A site made largely of loops, where bare backbone lies beside hydrophobic patches and charges of both signs, asks a binder to satisfy several kinds of chemistry in a small space. The target here, a heme-binding protein from Gammaproteobacteria (possibly a single domain of it), presented such a surface to a helical minibinder of 68 residues. All structures and effects on binding were computed, not measured, and reflect a structure predictor's judgment of the interface.

Target sequence: MGDNWSRKMKKSLKGILVSLGLVSAMQVQGGELPLDMALEAARAALAACQKDGYKVTVAVLDFHGETKVLLKDDGSTIHTKDTAYRKAYTLVTLGPIFNLDTSSAAQKMLSGKPSEPGFLTIPNVAPLPGAVAIRKSGELVGAVGVGGAPGGAKDEACAEQGVAAVKAKLNK

Starting binder: ERQKYLELASKITEAADKKGNIELAQRYNNLYEELALAPDPEEIQSTIDEVERALSEDSDEVKRALKS

Predicted complex (target, then binder):
Amino acid sequence: MGDNWSRKMKKSLKGILVSLGLVSAMQVQGGELPLDMALEAARAALAACQKDGYKVTVAVLDFHGETKVLLKDDGSTIHTKDTAYRKAYTLVTLGPIFNLDTSSAAQKMLSGKPSEPGFLTIPNVAPLPGAVAIRKSGELVGAVGVGGAPGGAKDEACAEQGVAAVKAKLNK
Amino acid sequence: ERQKYLELASKITEAADKKGNIELAQRYNNLYEELALAPDPEEIQSTIDEVERALSEDSDEVKRALKS
Repeated sequence: MGDNWSRKMKKSLKGILVSLGLVSAMQVQGGELPLDMALEAARAALAACQKDGYKVTVAVLDFHGETKVLLKDDGSTIHTKDTAYRKAYTLVTLGPIFNLDTSSAAQKMLSGKPSEPGFLTIPNVAPLPGAVAIRKSGELVGAVGVGGAPGGAKDEACAEQGVAAVKAKLNK
Repeated sequence: ERQKYLELASKITEAADKKGNIELAQRYNNLYEELALAPDPEEIQSTIDEVERALSEDSDEVKRALKS
């Protein structure tokens, strides 16, 4: 009982060193928005606005609220960088909570309610029209936000074209 | 107060866009959104002052955009 403990430990240590296996790669389950899909969505949204003569910024955010792509057109104003991002951020944060597809729906949900002023103080939230959710098999994986068109509805129409451009590829 | 300037900025945005003055339309839509997002009375007043400054600078262009 306990004799040869030291020899058994030394033999075990040699075996342990040889058996250093791969740390299993744990697949992190979550909404994935590949960069190439985000870039394609951003370019399509920008092109849609450019076709109408609008100088905009397009932001594509992932489910974590991180910017995947930011495209600022030549001649878009300084504020469009902020508003494009914040419109998309509103969807990736509030969208899963309230089942929202657009930032215009977020605006409608909040408009005229006692809670509306509180939402305007939340960092990075801007419940104004101009963003559309990117969904994969019904799950929100990101959002396209647009700022700088002559009206938020026009921004949102550009964002819709961005999402439409990647919808089929994303759902394969 | 805020509502008055939101309506004015929106009106100028729409009129300028209709007349093909995209730069003017974008300028006033940006002011609209900045005012709509202002979180407190100080920022609201600061943005209203900015709208009034823009109207002074753009007065002829705004008049042309609003003309029927």

Each variant was made from the best design so far, called the parent sequence, and its edits were carried forward only if the calculation favored them.

L37N, in the binder's second helix, was expected to reduce affinity. Leucine had rested against the target's Ala126 and Leu128, whereas asparagine kept only Ala126, and binder Thr13 lost touch with target Pro150. A polar amide was probably a poor match for this hydrophobic patch.

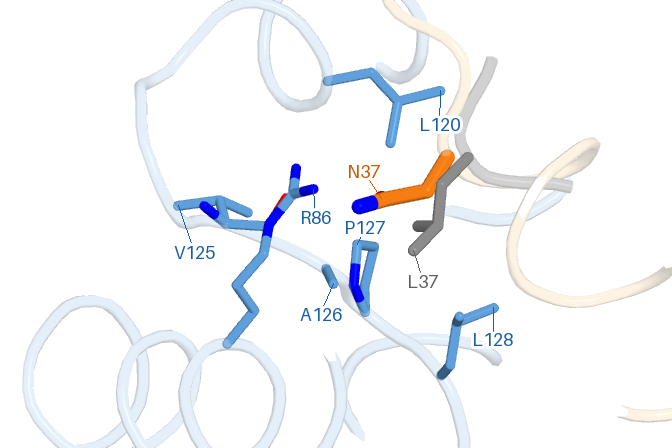
L37N near target Ala126 and Leu128, with the old side chain in gray, the new one in orange and target residues in blue. The close-ups each come from a single predicted structure, whose polar contacts are dashed; the text goes by what most predictions agree on, which may be fewer bonds.

A25T+E33S, also in helix 2, was strongly disfavored by the calculation. Binder Ala25 had sat against target Pro150, while Glu33 had formed a salt bridge with target Lys87 and touched Leu128. The variant could not be placed reliably, and neither edit could be blamed alone.

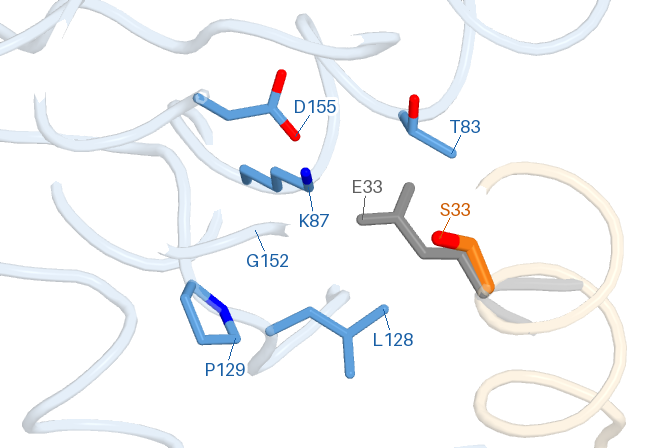
E33S overlaid on the parent's pose, near target Lys87, Leu128 and Asp155.

E33D lowered the expected affinity. Aspartate still touched target Leu128 but lost the salt bridge to Lys87, and binder Gln26 slipped off target Gly148. Since the charge was unchanged, the shorter side chain probably made a good pairing harder to arrange.

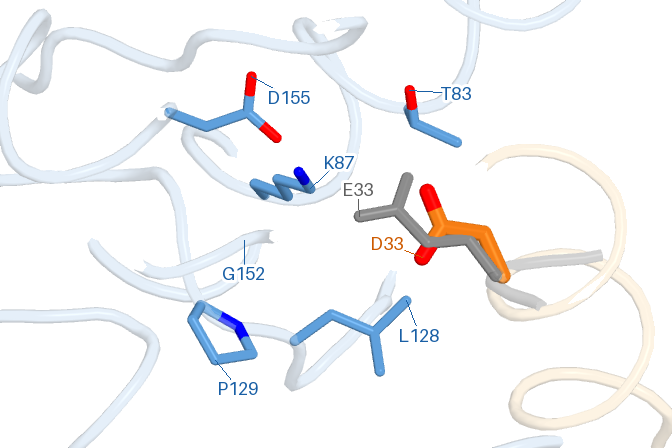
E33D with target Lys87, Leu128 and Asp155.

For E33Q+E34K, the calculation predicted a large loss of affinity. The edits neutralized the binder's partner for target Lys87 and reversed the charge of neighboring Glu34, which had only grazed target His79. No dependable model of the complex emerged to show new contacts.

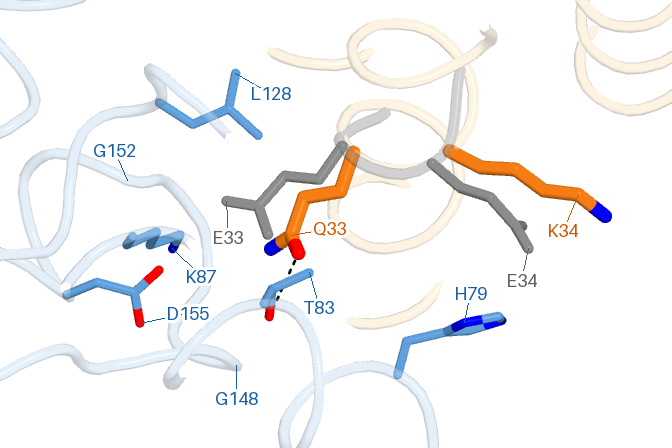
E33Q+E34K with target His79, Lys87 and Leu128.

L37F was disfavored. Phenylalanine kept the contacts with target Ala126 and Leu128 and added packing and a backbone hydrogen bond with Arg86. Elsewhere, binder Glu34 settled against target His79 while Gln26 left target Gly148. These contacts, mostly gains, did not readily explain the result.

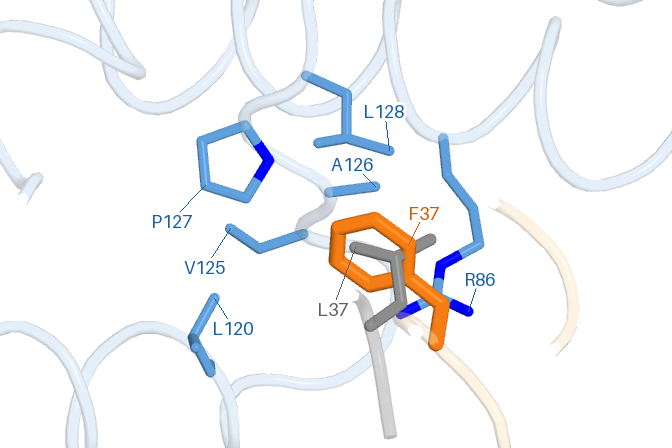
L37F beside target Arg86, Ala126 and Leu128.

D17I+Q26L was expected to reduce affinity sharply. Asp17, in binder helix 1, had made a salt bridge with target Lys154, and Gln26, in helix 2, had hydrogen-bonded to the backbone of target Lys55. Hydrocarbon side chains can do neither, which may be why the binder's placement became uncertain.

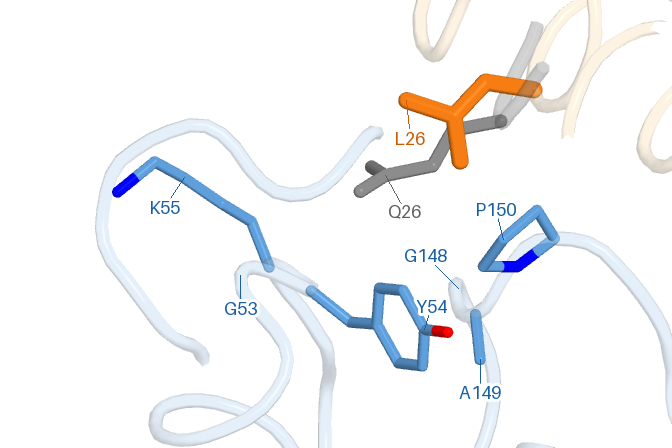
Q26L near target Tyr54, Lys55 and Gly148.

The calculation disfavored N29Q+L37Y. In helix 2, Gln29 stayed against target Pro150 and Gly151 but lacked asparagine's hydrogen bond to the Ala149 backbone, and binder Asp17 came away from Pro150. Tyr37 added contacts with target Arg86, Leu120 and Pro127, and binder Glu34 bonded to target His79, but these gains apparently did not compensate.

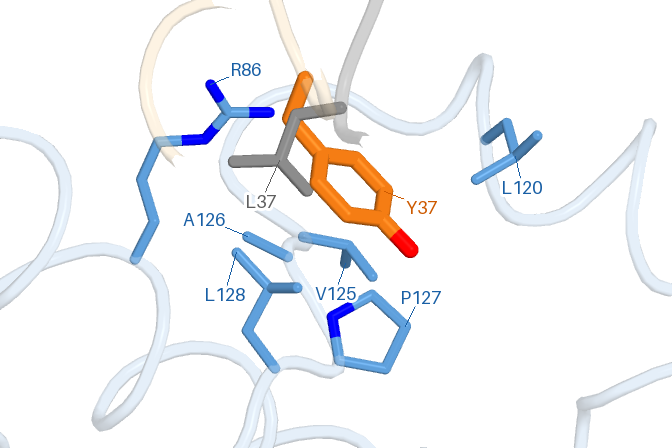
L37Y among target Arg86, Leu120, Ala126, Pro127 and Leu128.

N29K+L37I left predicted affinity essentially unchanged and was not kept. Lys29 preserved the bond to target Ala149 and gained a salt bridge with Asp155, but lay near the positive Lys87. Ile37 held leucine's contacts and added target Arg86, while binder Ile22 and Ala25 lost their packing on target Tyr54 and Pro150. Gains and losses may have cancelled.

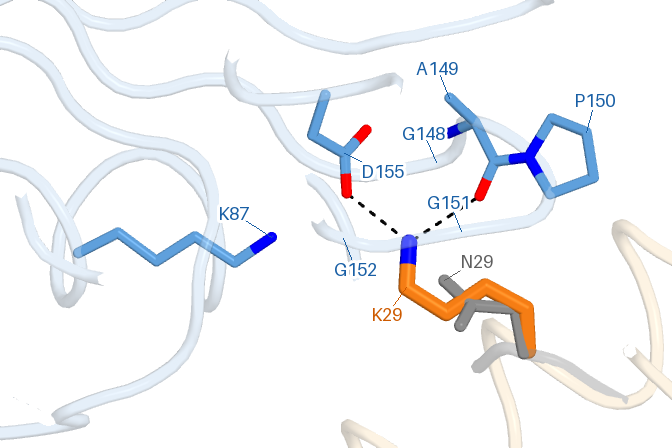
N29K near target Lys87, Ala149 and Asp155.

N30D was expected to enhance affinity and became part of the parent sequence. This helix 2 residue retained its hydrogen bond to target Thr77 and now packed against it too, although binder Gln26 lost contact with target Gly148. A carboxylate is a stronger hydrogen-bond acceptor than a similarly sized amide, which plausibly suited this polar spot.

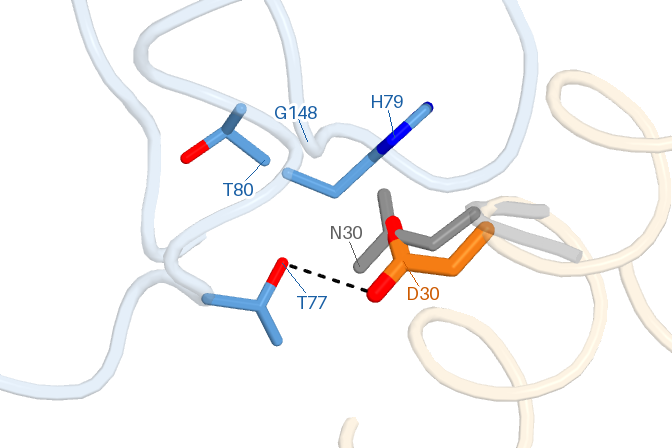
N30D beside target Thr77, His79 and Thr80.

With T13L+P39Y, expected affinity fell. Leu13, in helix 1, only brushed target Pro150, where threonine had packed. Tyr39, in a binder loop, engaged target Leu120 and Thr121, which proline had scarcely reached, and binder Gln26 and Asn29 gained packing around Pro150. Losing threonine's fit or proline's rigidity may have outweighed those additions.

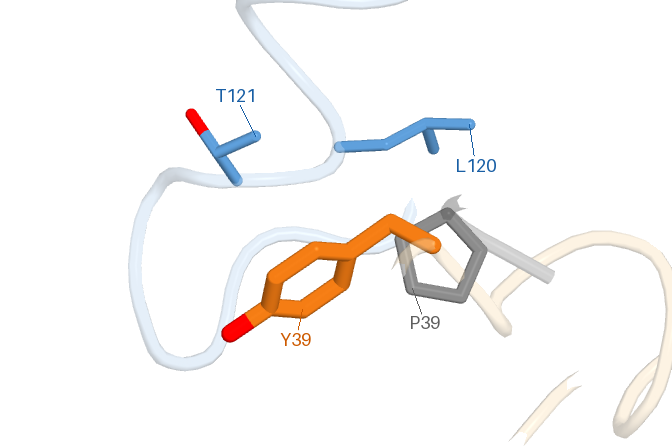
P39Y with target Leu120 and Thr121.

D17E+E33A was heavily disfavored, and its bound arrangement was uncertain. In the parent sequence, Asp17 had bonded to target Tyr54 as well as Lys154. Glutamate preserved that charge, whereas Ala33 could not pair with target Lys87, making E33A the likelier, though unproven, cause.

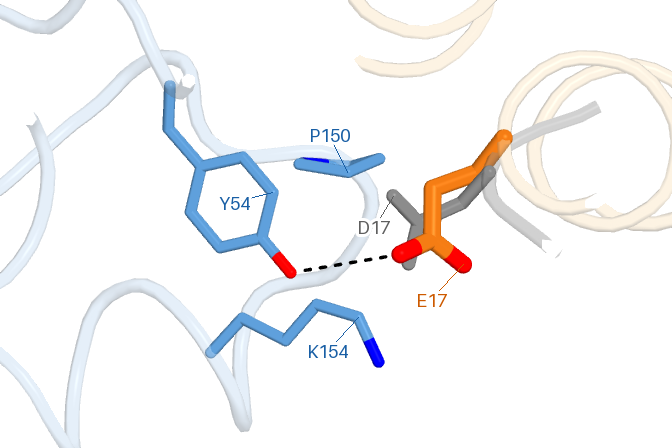
D17E near target Tyr54, Pro150 and Lys154.

A25T+E33R brought a steep drop in predicted affinity, with no trustworthy pose. Arginine put a positive charge where glutamate had paired with target Lys87, and threonine added bulk where alanine had met target Pro150. Repulsion, crowding or both could have been responsible.

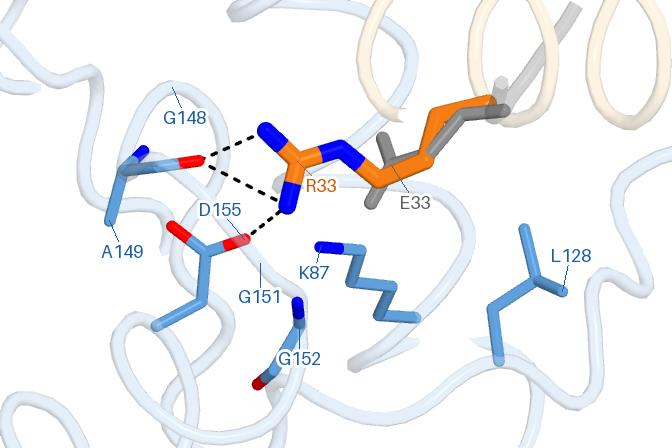
E33R near target Lys87, Leu128 and Asp155.

D17E+N29Y was favored by the calculation, and both edits were carried forward. Glu17 maintained the bonds to target Tyr54 and Lys154. Tyr29 lay along target Pro150, Gly151 and Gly152, trading asparagine's hydrogen bonds to the Ala149 and Gly151 backbone for one to Gly152. Binder Gln26 also gained contacts with target Gly148 and Pro150. Glycines leave backbone exposed for a flat ring to cover, a plausible benefit, though neither edit was tested alone.

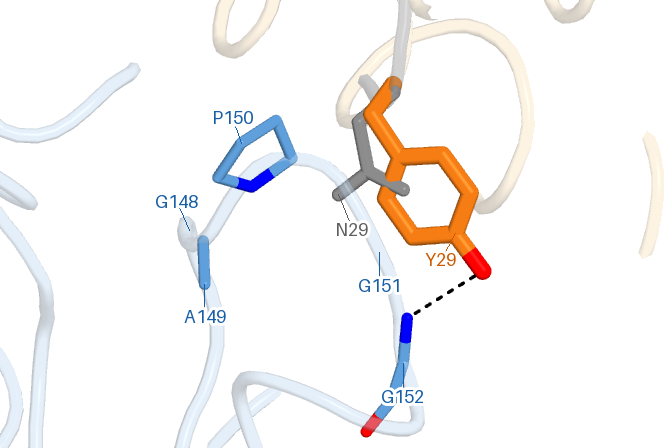
N29Y with target Ala149, Pro150, Gly151 and Gly152.

The reversion D30N was expected to reduce affinity greatly. Asparagine kept the hydrogen bond to target Thr77 but lost aspartate's packing on Thr77 and His79 and its bond to the His79 backbone. Binder Gln26 also lost its packing on target Gly148. This reinforced the inference that the carboxylate itself mattered.

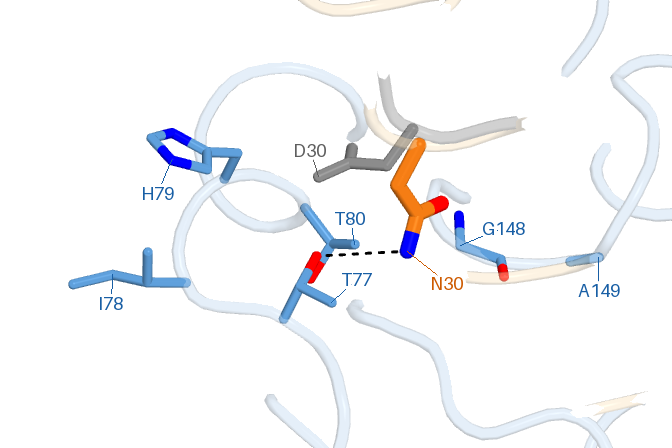
D30N beside target Thr77, Ile78 and His79.

The calculation weighed heavily against Q26N+D30N. The shorter Asn26 gave up hydrogen bonds to the backbone of target Lys55 and Gly148, and Asn30 hardly reached target Thr77. Because D30N alone had been so costly, the share due to Q26N was unclear.

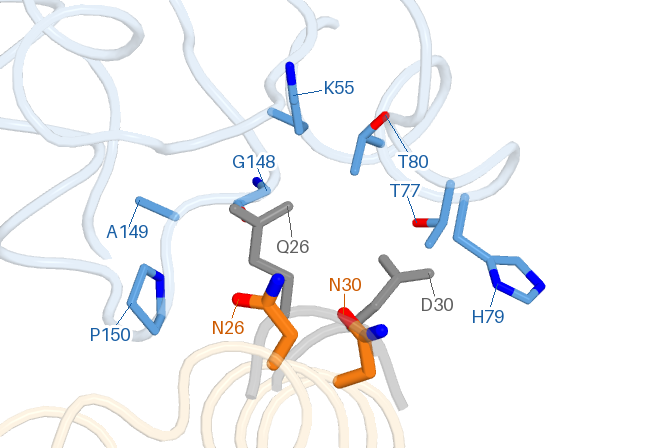
Q26N+D30N with target Lys55, Thr77, His79 and Gly148.

E33D+E34G was strongly disfavored. Here Asp33 managed the salt bridge with target Lys87, but packed on Thr83 instead of Leu128. Gly34 largely lost contact with target His79, and binder Glu17 lost its bond to target Tyr54, although Asp30 gained bonds to the target backbone. The binder may have shifted to accommodate the shorter acid, and glycine may have loosened its helix.

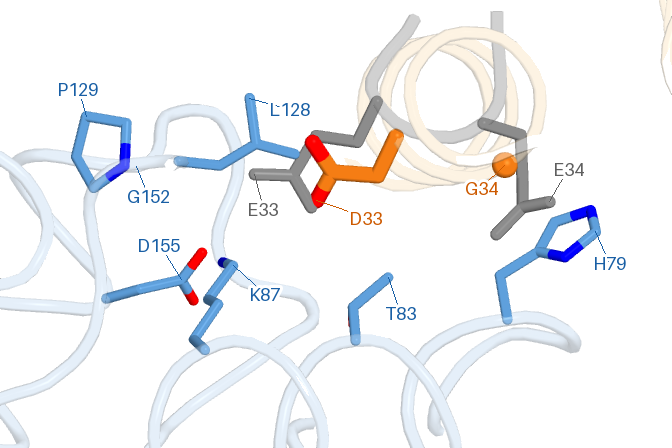
E33D+E34G near target His79, Thr83, Lys87 and Leu128.

Y29F+D30W cut expected affinity substantially. Phenylalanine packed as tyrosine had but, lacking the hydroxyl, made no bond to target Gly152. Trp30 touched target His79 without aspartate's hydrogen bonds, and binder Glu34 lost its hold on that histidine. Given the D30N result, removing the acid could have explained much of the drop.

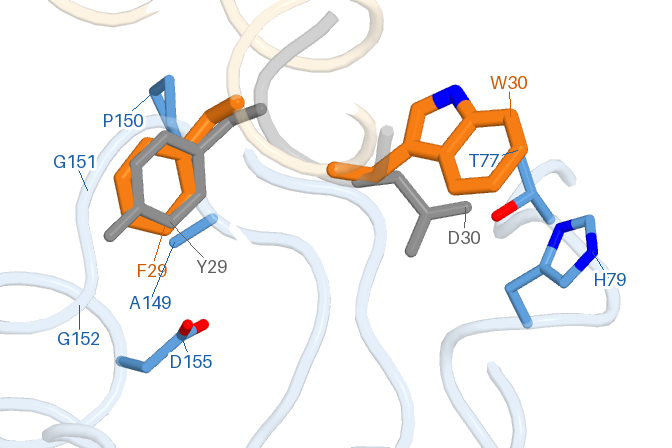
Y29F+D30W with target Thr77, His79, Pro150 and Gly152.

E34M+E52Q was expected to enhance affinity, and the pair was kept. Met34 packed against target His79 as glutamate had, but without placing a negative charge near target Asp82. Binder position 52, in helix 3, had no consistent target contact before or after. Relief of repulsion was a reasonable explanation, although the edits were not separated.

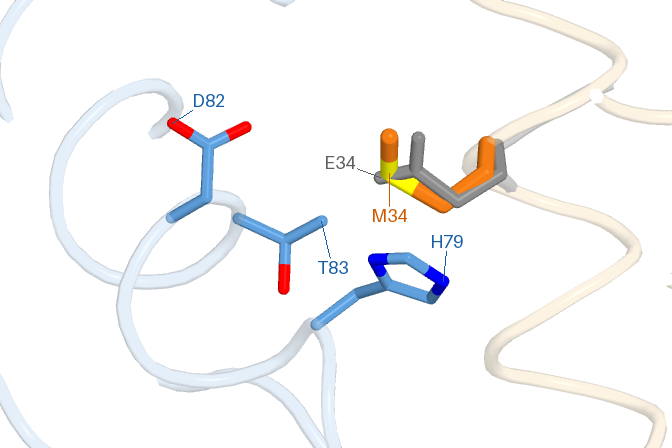
E34M beside target His79, Asp82 and Thr83.

The best design overall combined D17E+N29Y+N30D+E34M+E52Q. The calculation favored it by a wide margin over the start and modelled its interface with confidence.

Final binder: ERQKYLELASKITEAAEKKGNIELAQRYYDLYEMLALAPDPEEIQSTIDEVQRALSEDSDEVKRALKS

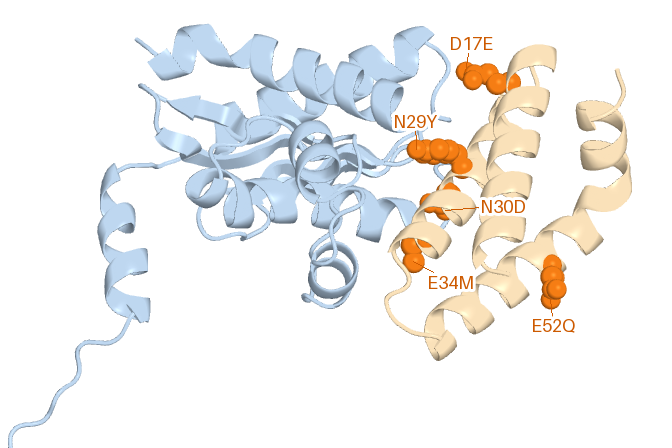
The final complex, with the target in pale blue, the binder in pale orange and side chains that differ from the start as orange spheres.

For this target, the predictions favored an interface carried by binder helix 2, with Asp30 at target Thr77 and His79, and Glu33 long enough to reach both target Lys87 and Leu128. Around these acids, they favored Gln26 bonding to the target backbone, Tyr29 covering the target's Pro150 to Gly152 stretch, uncharged Met34 near target Asp82, and an aliphatic side chain at position 37. Helix 1 supplied an acid at position 17 for target Tyr54 and Lys154. The preferences at binder positions 17, 26, 29 and 34 were less certain because they rested on paired edits.

The calculations argued against neutralizing Asp30, shortening or replacing Glu33, and putting an amide or aromatic ring at position 37. Extra contacts alone were a poor guide, and well-matched charge, reach and hydrogen bonding appeared to count for more.